A nanobody against a bacterial cupin, mutation by mutation

Our starting design is a nanobody of 114 residues that sits against the strands and adjoining loops of a bacterial cupin type-2 domain-containing protein. Its CDR1 lies along one strand, its CDR2 covers the neighbouring surface, and its short CDR3 touches one side of the site. Every structure and every effect on binding you will meet here is a computed prediction, with no measurement behind it.

Target sequence: MPLVPTRRAGLAERRLITPEDSQHQNMVLIDADSGAEVELHPVSNSESFFILRGEVEVFGDGWSELLGPGDSCYFPPGMEHGARVPAGSAQFLIVFAPCGVSRAPEPPR

Starting nanobody: QVQLVETGGGLVQPGGSLRLSCTASGFTFSLWSMTWYRQAPGKQRELVAVIGAVGGRTNYTDSVRGRFTISRDNTKNMVYLQMNSLKPEDTAVYYCNVSGGDSWGQGTQVTVSS

Backbone model:
């Protein structure tokens, strides 16, 4: 089950590396407003976050942590996780690997 | 069962200081980032400050940045809010929690009045 990017208020994405660019990974840039949140969800591929600006709280079952510029985290396949921007705005990268499983640009309608 | 107990509130003049404390139990405190919220009468609860689980990284809502300092002591399961240069606009009931937490303490009242 891929990460389904939500179009909830305050999240925007730009695809930087797509399946047409690489068969091994996708990369998206996320711009998030204060209070933006992606609820806990499982994914079938791995995900890595890298924070460029602001602070992002990442969380899973029984834990949470605050990440800021220069921080990263890694979620192996199947690991449920979510993220939110508690204050200010934030910008961060998400890398999905392997490519093709998540196809992040196909959110449900 | 998650329990959160806030203390340290009171009546203070503008420009004064208070230090709030929160004791947490019922979960593994050192694994969670912690947040102070506040709620003034008739308003929605708003985030004030957040601190990461290991205590290295913090953030603040703009209206308190530079005046308030969040800190934590993982050996005591406590989170603190040092509030300096208090203004009447800071008057509220203050609460601590994990983000997204459904269990709330009674809060501690902070009143800033001349």
């Amino acid at each position: 089950m891929p990460l389904v990017p939500t179009r909830r208020a305050g999240l925007a994405e730009r695809r930087l590396i797509t399946p047409e660019d690489s068969q091994h990974q996708n990369m998206v840039l996320i711009d998030a407003d204060s209070g933006a949140e992606v609820e806990l969800h499982p994914v079938s591929n791995s995900e890595s976050f890298f924070i460029l600006r602001g602070e992002v709280e990442v969380f899973g079952d029984g834990w949470s942590e605050l990440l800021g510029p220069g921080d990263s985290c890694y979620f192996p396949p199947g690991m449920e996780h979510g993220a939110r921007v508690p204050a200010g705005s934030a910008q961060f990268l998400i890398v999905f690997a392997p490519c093709g499983v998540s196809r992040a640009p196909e959110p449900p309608r | 069962q998650v329990q959160l107990v806030e203390t340290g509130g009171g009546l203070v003049q503008p420009g004064g200081s208070l230090r709030l404390s929160c004791t947490a139990s019922g979960f593994t405190f050192s694994l969670w980032s912690m947040t102070w919220y506040r709620q003034a009468p008739g308003k929605q609860r708003e985030l004030v400050a957040v601190i990461g689980a290991v205590g290295g990284r913090t953030n603040y809502t703009d209206s308190v940045r530079g005046r308030f300092t969040i800190s934590r002591d993982n050996t005591k399961n406590m989170v603190y809010l040092q509030m300096n240069s208090l203004k009447p606009e800071d008057t509220a009931v203050y609460y601590c929690n994990v983000s997204g937490g459904d269990s709330w303490g009674q809060g501690t009242q902070v009143t800033v009045s001349s």

We number straight along each chain, without an antibody numbering scheme. In CDR1, L31 makes a backbone-to-backbone hydrogen bond with target S64, W32 rests on target G62, W63 and S64, and S33 hydrogen-bonds to target E57 and S64. Framework L47 lies against target P86, and V50 in CDR2 covers target L66 and P86.

Further along CDR2, the backbone of A53 bonds to target E65, R57 forms a salt bridge with target D71, and N59 bonds to target E55 and the backbone of target A87. In CDR3, S99 bonds to target E57 and leans on target R84. Mutations are always in the nanobody, and each variant is compared with its parent, the best design so far.

We begin with G52S, which ranks far lower than the parent. This CDR2 glycine only grazes target E65 and L66, yet with serine the complex can no longer be modelled reliably. Perhaps there is no room for a side chain, or the loop needs a backbone shape that glycine adopts more easily.

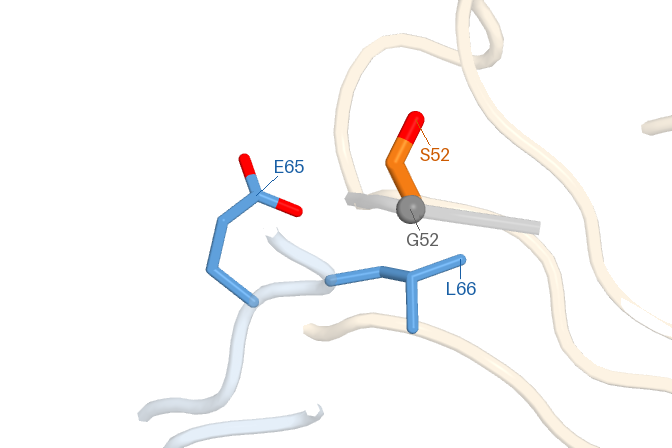
G52S beside target E65 and L66, with the old side chain in gray, the new one in orange and the target's residues in blue. In every panel, a dashed line is a polar contact in that particular model; a bond that most other predictions lack is treated as absent in the text.

S99D, in CDR3, is predicted to weaken binding greatly. The serine hydrogen-bonds to target E57, and the aspartate variant finds no dependable pose. Target R84 might seem to invite an acid, but the new negative charge would also sit near E57, and repulsion there is a plausible cost.

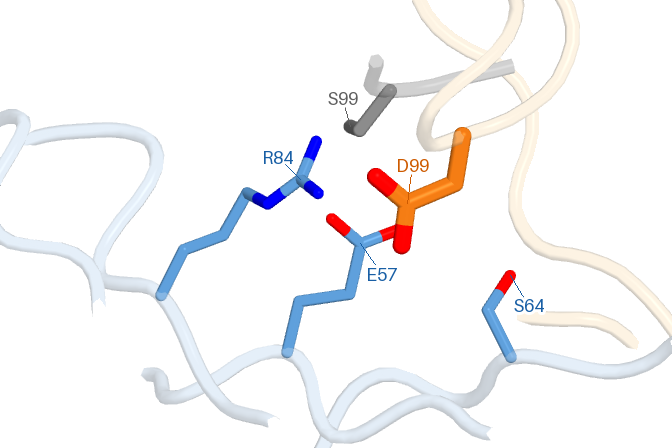
S99D laid onto the parent's pose, with target E57, S64 and R84.

T58W scores far below the parent. The threonine, in CDR2, has only glancing contact with target E55 and L66, and with tryptophan the binder's placement becomes uncertain. Bulk is a tempting explanation, though a single substitution cannot establish it.

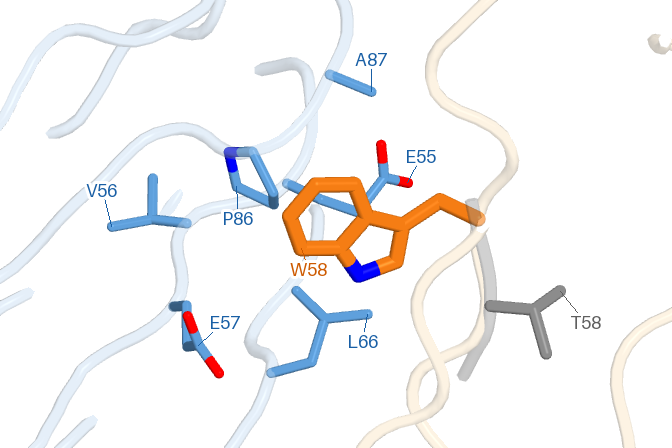
T58W laid onto the parent's pose, near target E55, L66 and P86.

At the same position, T58N is also far inferior by the score, again with no trustworthy pose. Asparagine is polar and close to threonine in size, so bulk cannot be the whole story. Both replacements lack threonine's branched beta carbon, which tends to favor an extended backbone.

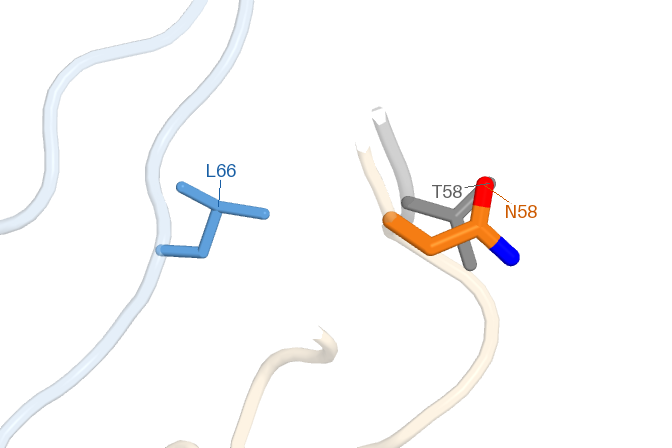
T58N next to target L66.

The pair V54Y/G100Q ranks much lower. In the parent, V54 in CDR2 just brushes target E65, and G100 in CDR3 just brushes target R84. Both side chains grow, and the variant has no convincing placement on the target. We cannot tell which mutation is responsible, or whether both are.

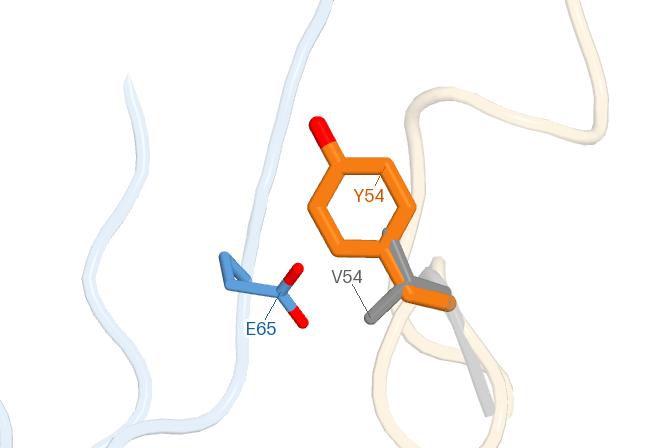
V54Y laid onto the parent's pose, beside target E65.

With I51P, predicted binding weakens sharply and no reliable pose remains. This CDR2 isoleucine hardly meets target L66, so little direct contact is at stake. Proline removes a backbone hydrogen-bond donor and restricts the chain, which may distort the strand that presents the neighbouring V50.

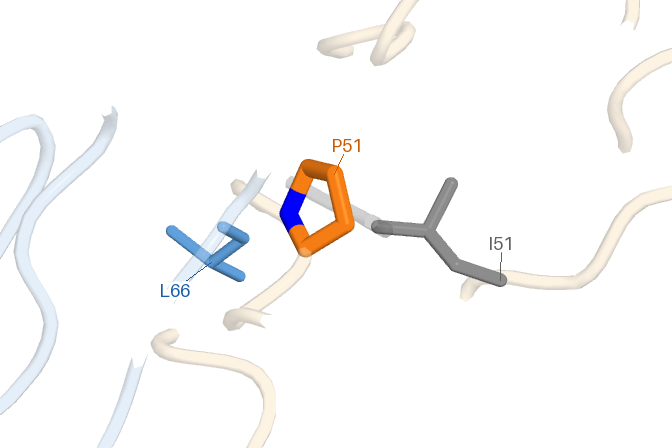
I51P laid onto the parent's pose, near target L66.

T58Q, too, scores far below the parent. Glutamine is polar and flexible, but it gives no more credible a complex than tryptophan or asparagine does. The threonine's faint contacts do not explain these losses, so my inference is that it helps hold CDR2 in shape.

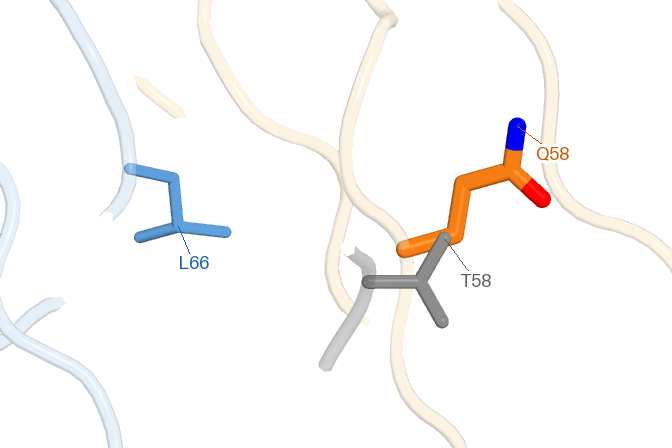
T58Q next to target L66.

Next comes R57P, which is greatly inferior by the score. The arginine stretches across target E55, L66, L67 and G68 and pairs its charge with target D71. Proline has neither that reach nor that charge, and it constrains the backbone as well. Any of these could account for the poorly defined pose.

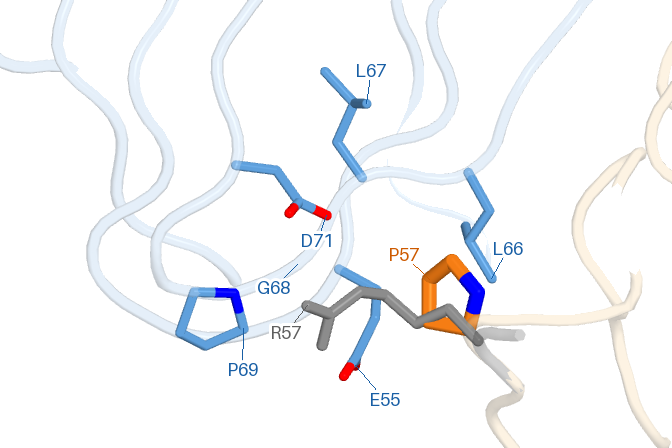
R57P laid onto the parent's pose, with target E55, L66, L67, G68 and D71.

In CDR1, L31Q ranks far lower. The leucine bonds to target S64 through its backbone, which glutamine could do equally well in principle. Even so, the variant cannot be placed with confidence, and the contacts do not tell us why.

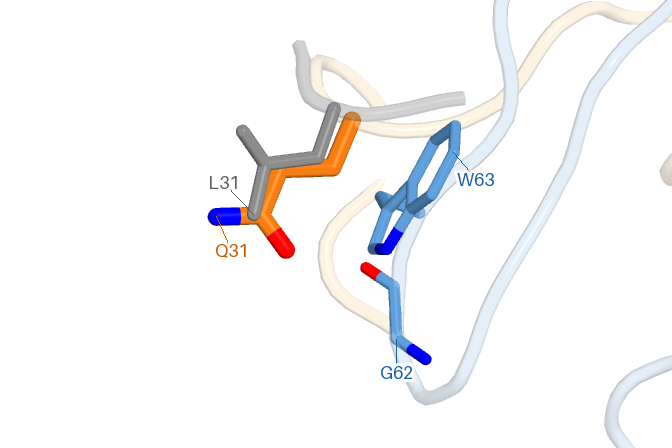
L31Q near target G62 and W63.

L31R is predicted to strengthen binding. The backbone bond to target S64 stays, and the arginine adds a hydrogen bond to the backbone of target G62 while lying against target W63. Given the glutamine result, polarity alone seems insufficient. Arginine's longer reach and flat, charged tip probably suit a backbone carbonyl beside an aromatic ring. We carry L31R forward as the parent.

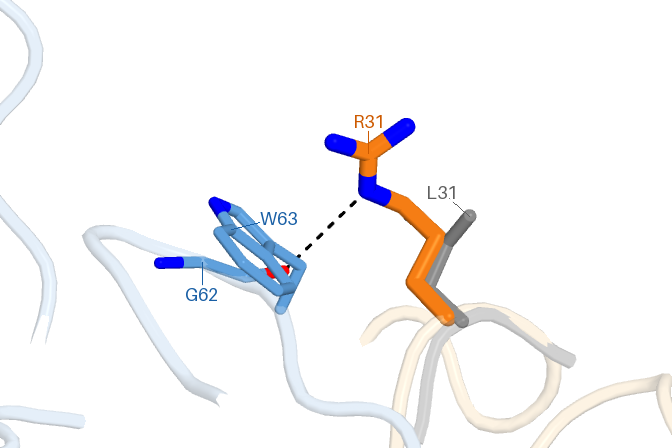
L31R with target G62 and W63.

Against this new parent, R57Y/T58N scores far lower. Here R57 lies along target L66, L67 and G68, bonds to the backbone of target P69 and keeps its salt bridge to target D71, while T58 remains marginal. The variant has no secure pose. Tyrosine cannot make that salt bridge, but T58N is very damaging by itself in the starting design, so we cannot assign the loss to position 57.

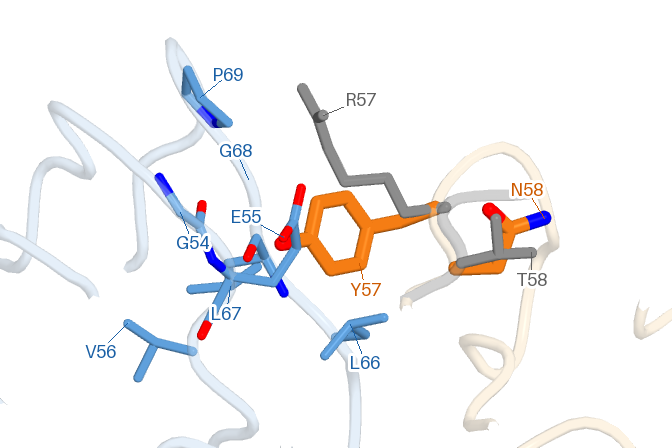
R57Y/T58N laid onto the parent's pose, near target E55, L66, L67, G68 and P69.

N59V, in CDR2, ranks higher than the parent. The asparagine's hydrogen bonds to target E55 and the backbone of target A87 disappear. Valine still nestles against both residues and now meets target L66 and P86 too, and elsewhere binder T35 gains a hydrogen bond to target R84. Extending the nonpolar cover over L66 and P86 is apparently worth more than polar bonds for which water can compete. The parent now carries L31R/N59V.

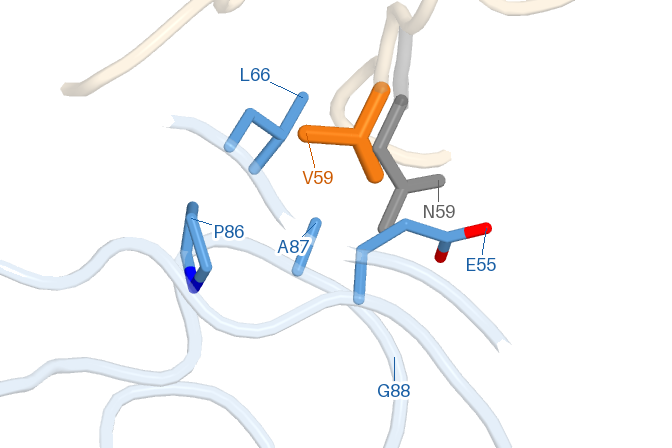
N59V among target E55, L66, P86 and A87.

A53R/S99F is predicted to weaken binding severely, although it has some attractive contacts. In place of the alanine's backbone bond to target E65, R53 makes a salt bridge with that residue, and it also touches target S64 and bonds to its backbone. F99 rests on target R84 and P86, giving up the serine's hydrogen bonds to target E57 and R84 and its contact with target F59.

Meanwhile, binder S33 loses its backbone-to-backbone bond with target S64. The larger side chains may be pushing the binder off its seat, though we cannot separate their effects. A new salt bridge does not guarantee a better design.

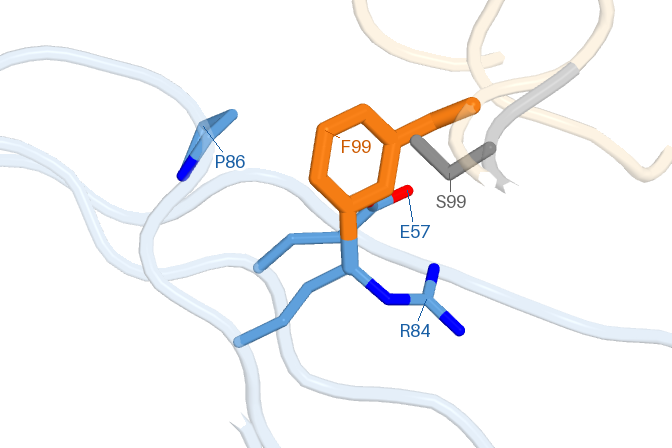
S99F with target E57, R84 and P86, with the parent laid onto the variant's pose.

A53G ranks about level with the parent. Glycine keeps the backbone hydrogen bond to target E65, which suggests that the main chain does the work here and the alanine's methyl group adds little. The parent keeps its alanine.

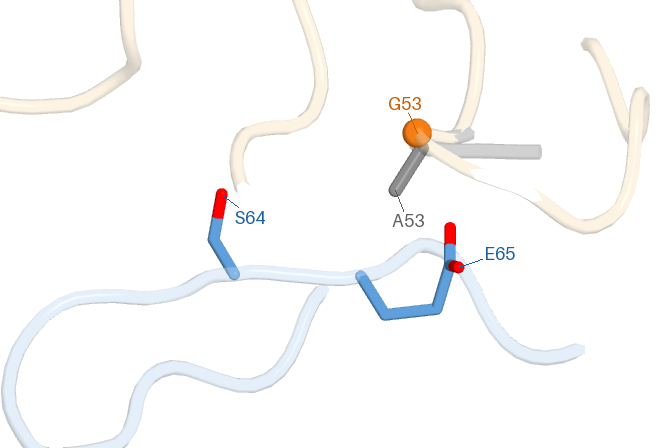
A53G beside target S64 and E65.

Back in CDR1, S33N is far inferior by the score. Like the serine, the asparagine hydrogen-bonds to target E57, touches target E65 and bonds through its backbone to target S64. But the serine's side-chain bond and backbone-to-backbone bond to S64 are gone.

The damage also spreads: binder T35 and S99 lose their bonds to target R84, and binder A53 loses its bond to target E65. It looks as though even a modestly larger side chain at this spot shifts the surrounding interface.

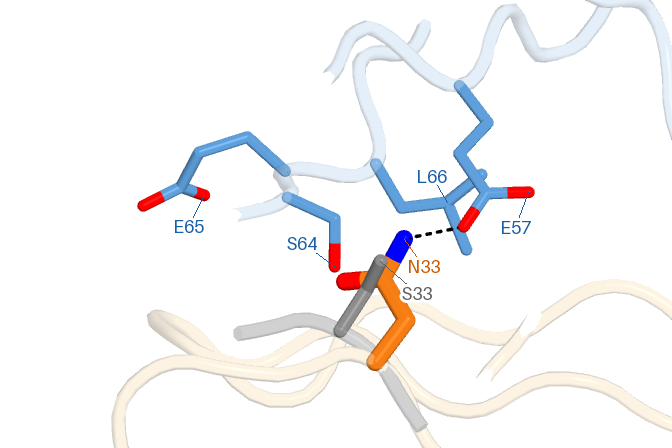
S33N among target E57, S64, E65 and L66.

In CDR3, S99G/G100R scores above the parent. Position 99 gives up the serine's bonds to target E57 and R84 and its contact with target F59, and the glycine bonds to R84 through its backbone. G100 has no consistent contact in the parent, whereas R100 forms a salt bridge with target E37, bonds to the backbone of target V38 and lies against target F59 and R84. Framework Y37 of the binder also gains a hydrogen bond to R84.

The arginine plausibly extends the interface to a fresh acidic partner, and the glycine may give it room, but neither is tested alone. We keep the pair.

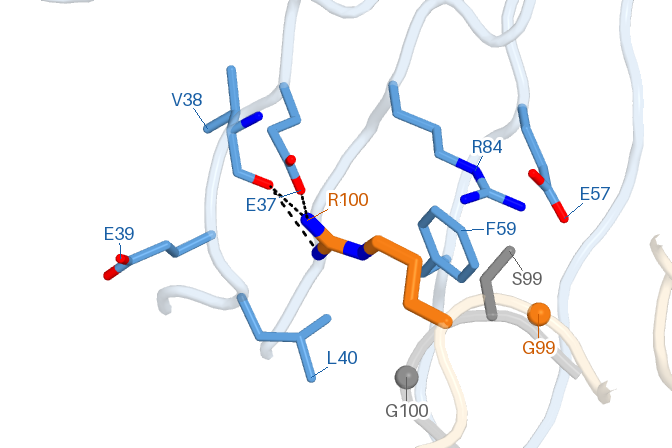
S99G/G100R with target E37, V38, E57, F59 and R84.

That makes L31R/N59V/S99G/G100R the best design overall. It ranks far higher than the start, and its interface is predicted with confidence.

Final nanobody: QVQLVETGGGLVQPGGSLRLSCTASGFTFSRWSMTWYRQAPGKQRELVAVIGAVGGRTVYTDSVRGRFTISRDNTKNMVYLQMNSLKPEDTAVYYCNVGRGDSWGQGTQVTVSS

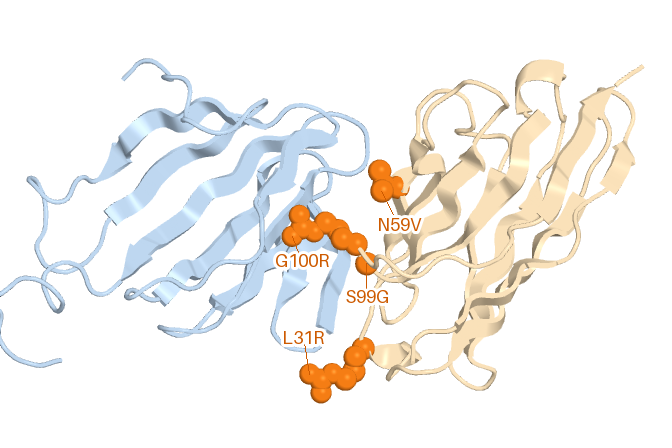
The whole final complex, with the target in pale blue, the binder in pale orange and the side chains that differ from the start as orange spheres.

So what does this target want from a binder? The predictions favor a CDR1 held closely against target G62, W63 and S64, with arginine at 31, the aromatic W32 beside it and a small serine at 33 bonding to target E57 and S64. They favor nonpolar cover for target L66 and P86, supplied by binder L47, V50 and V59. Binder R57 and R100 offer long, positive side chains to target D71 and E37, the latter paired with glycine at 99. Target R84 finds hydrogen-bond partners in binder T35, Y37 and the G99 backbone.

The predictions also favor keeping binder I51, G52 and T58, slight as their contacts are, and accept alanine or glycine at 53. They argue against glutamine at 31, asparagine at 33, aspartate at 99, proline at 51 or 57, and enlarging 53 and 99 together.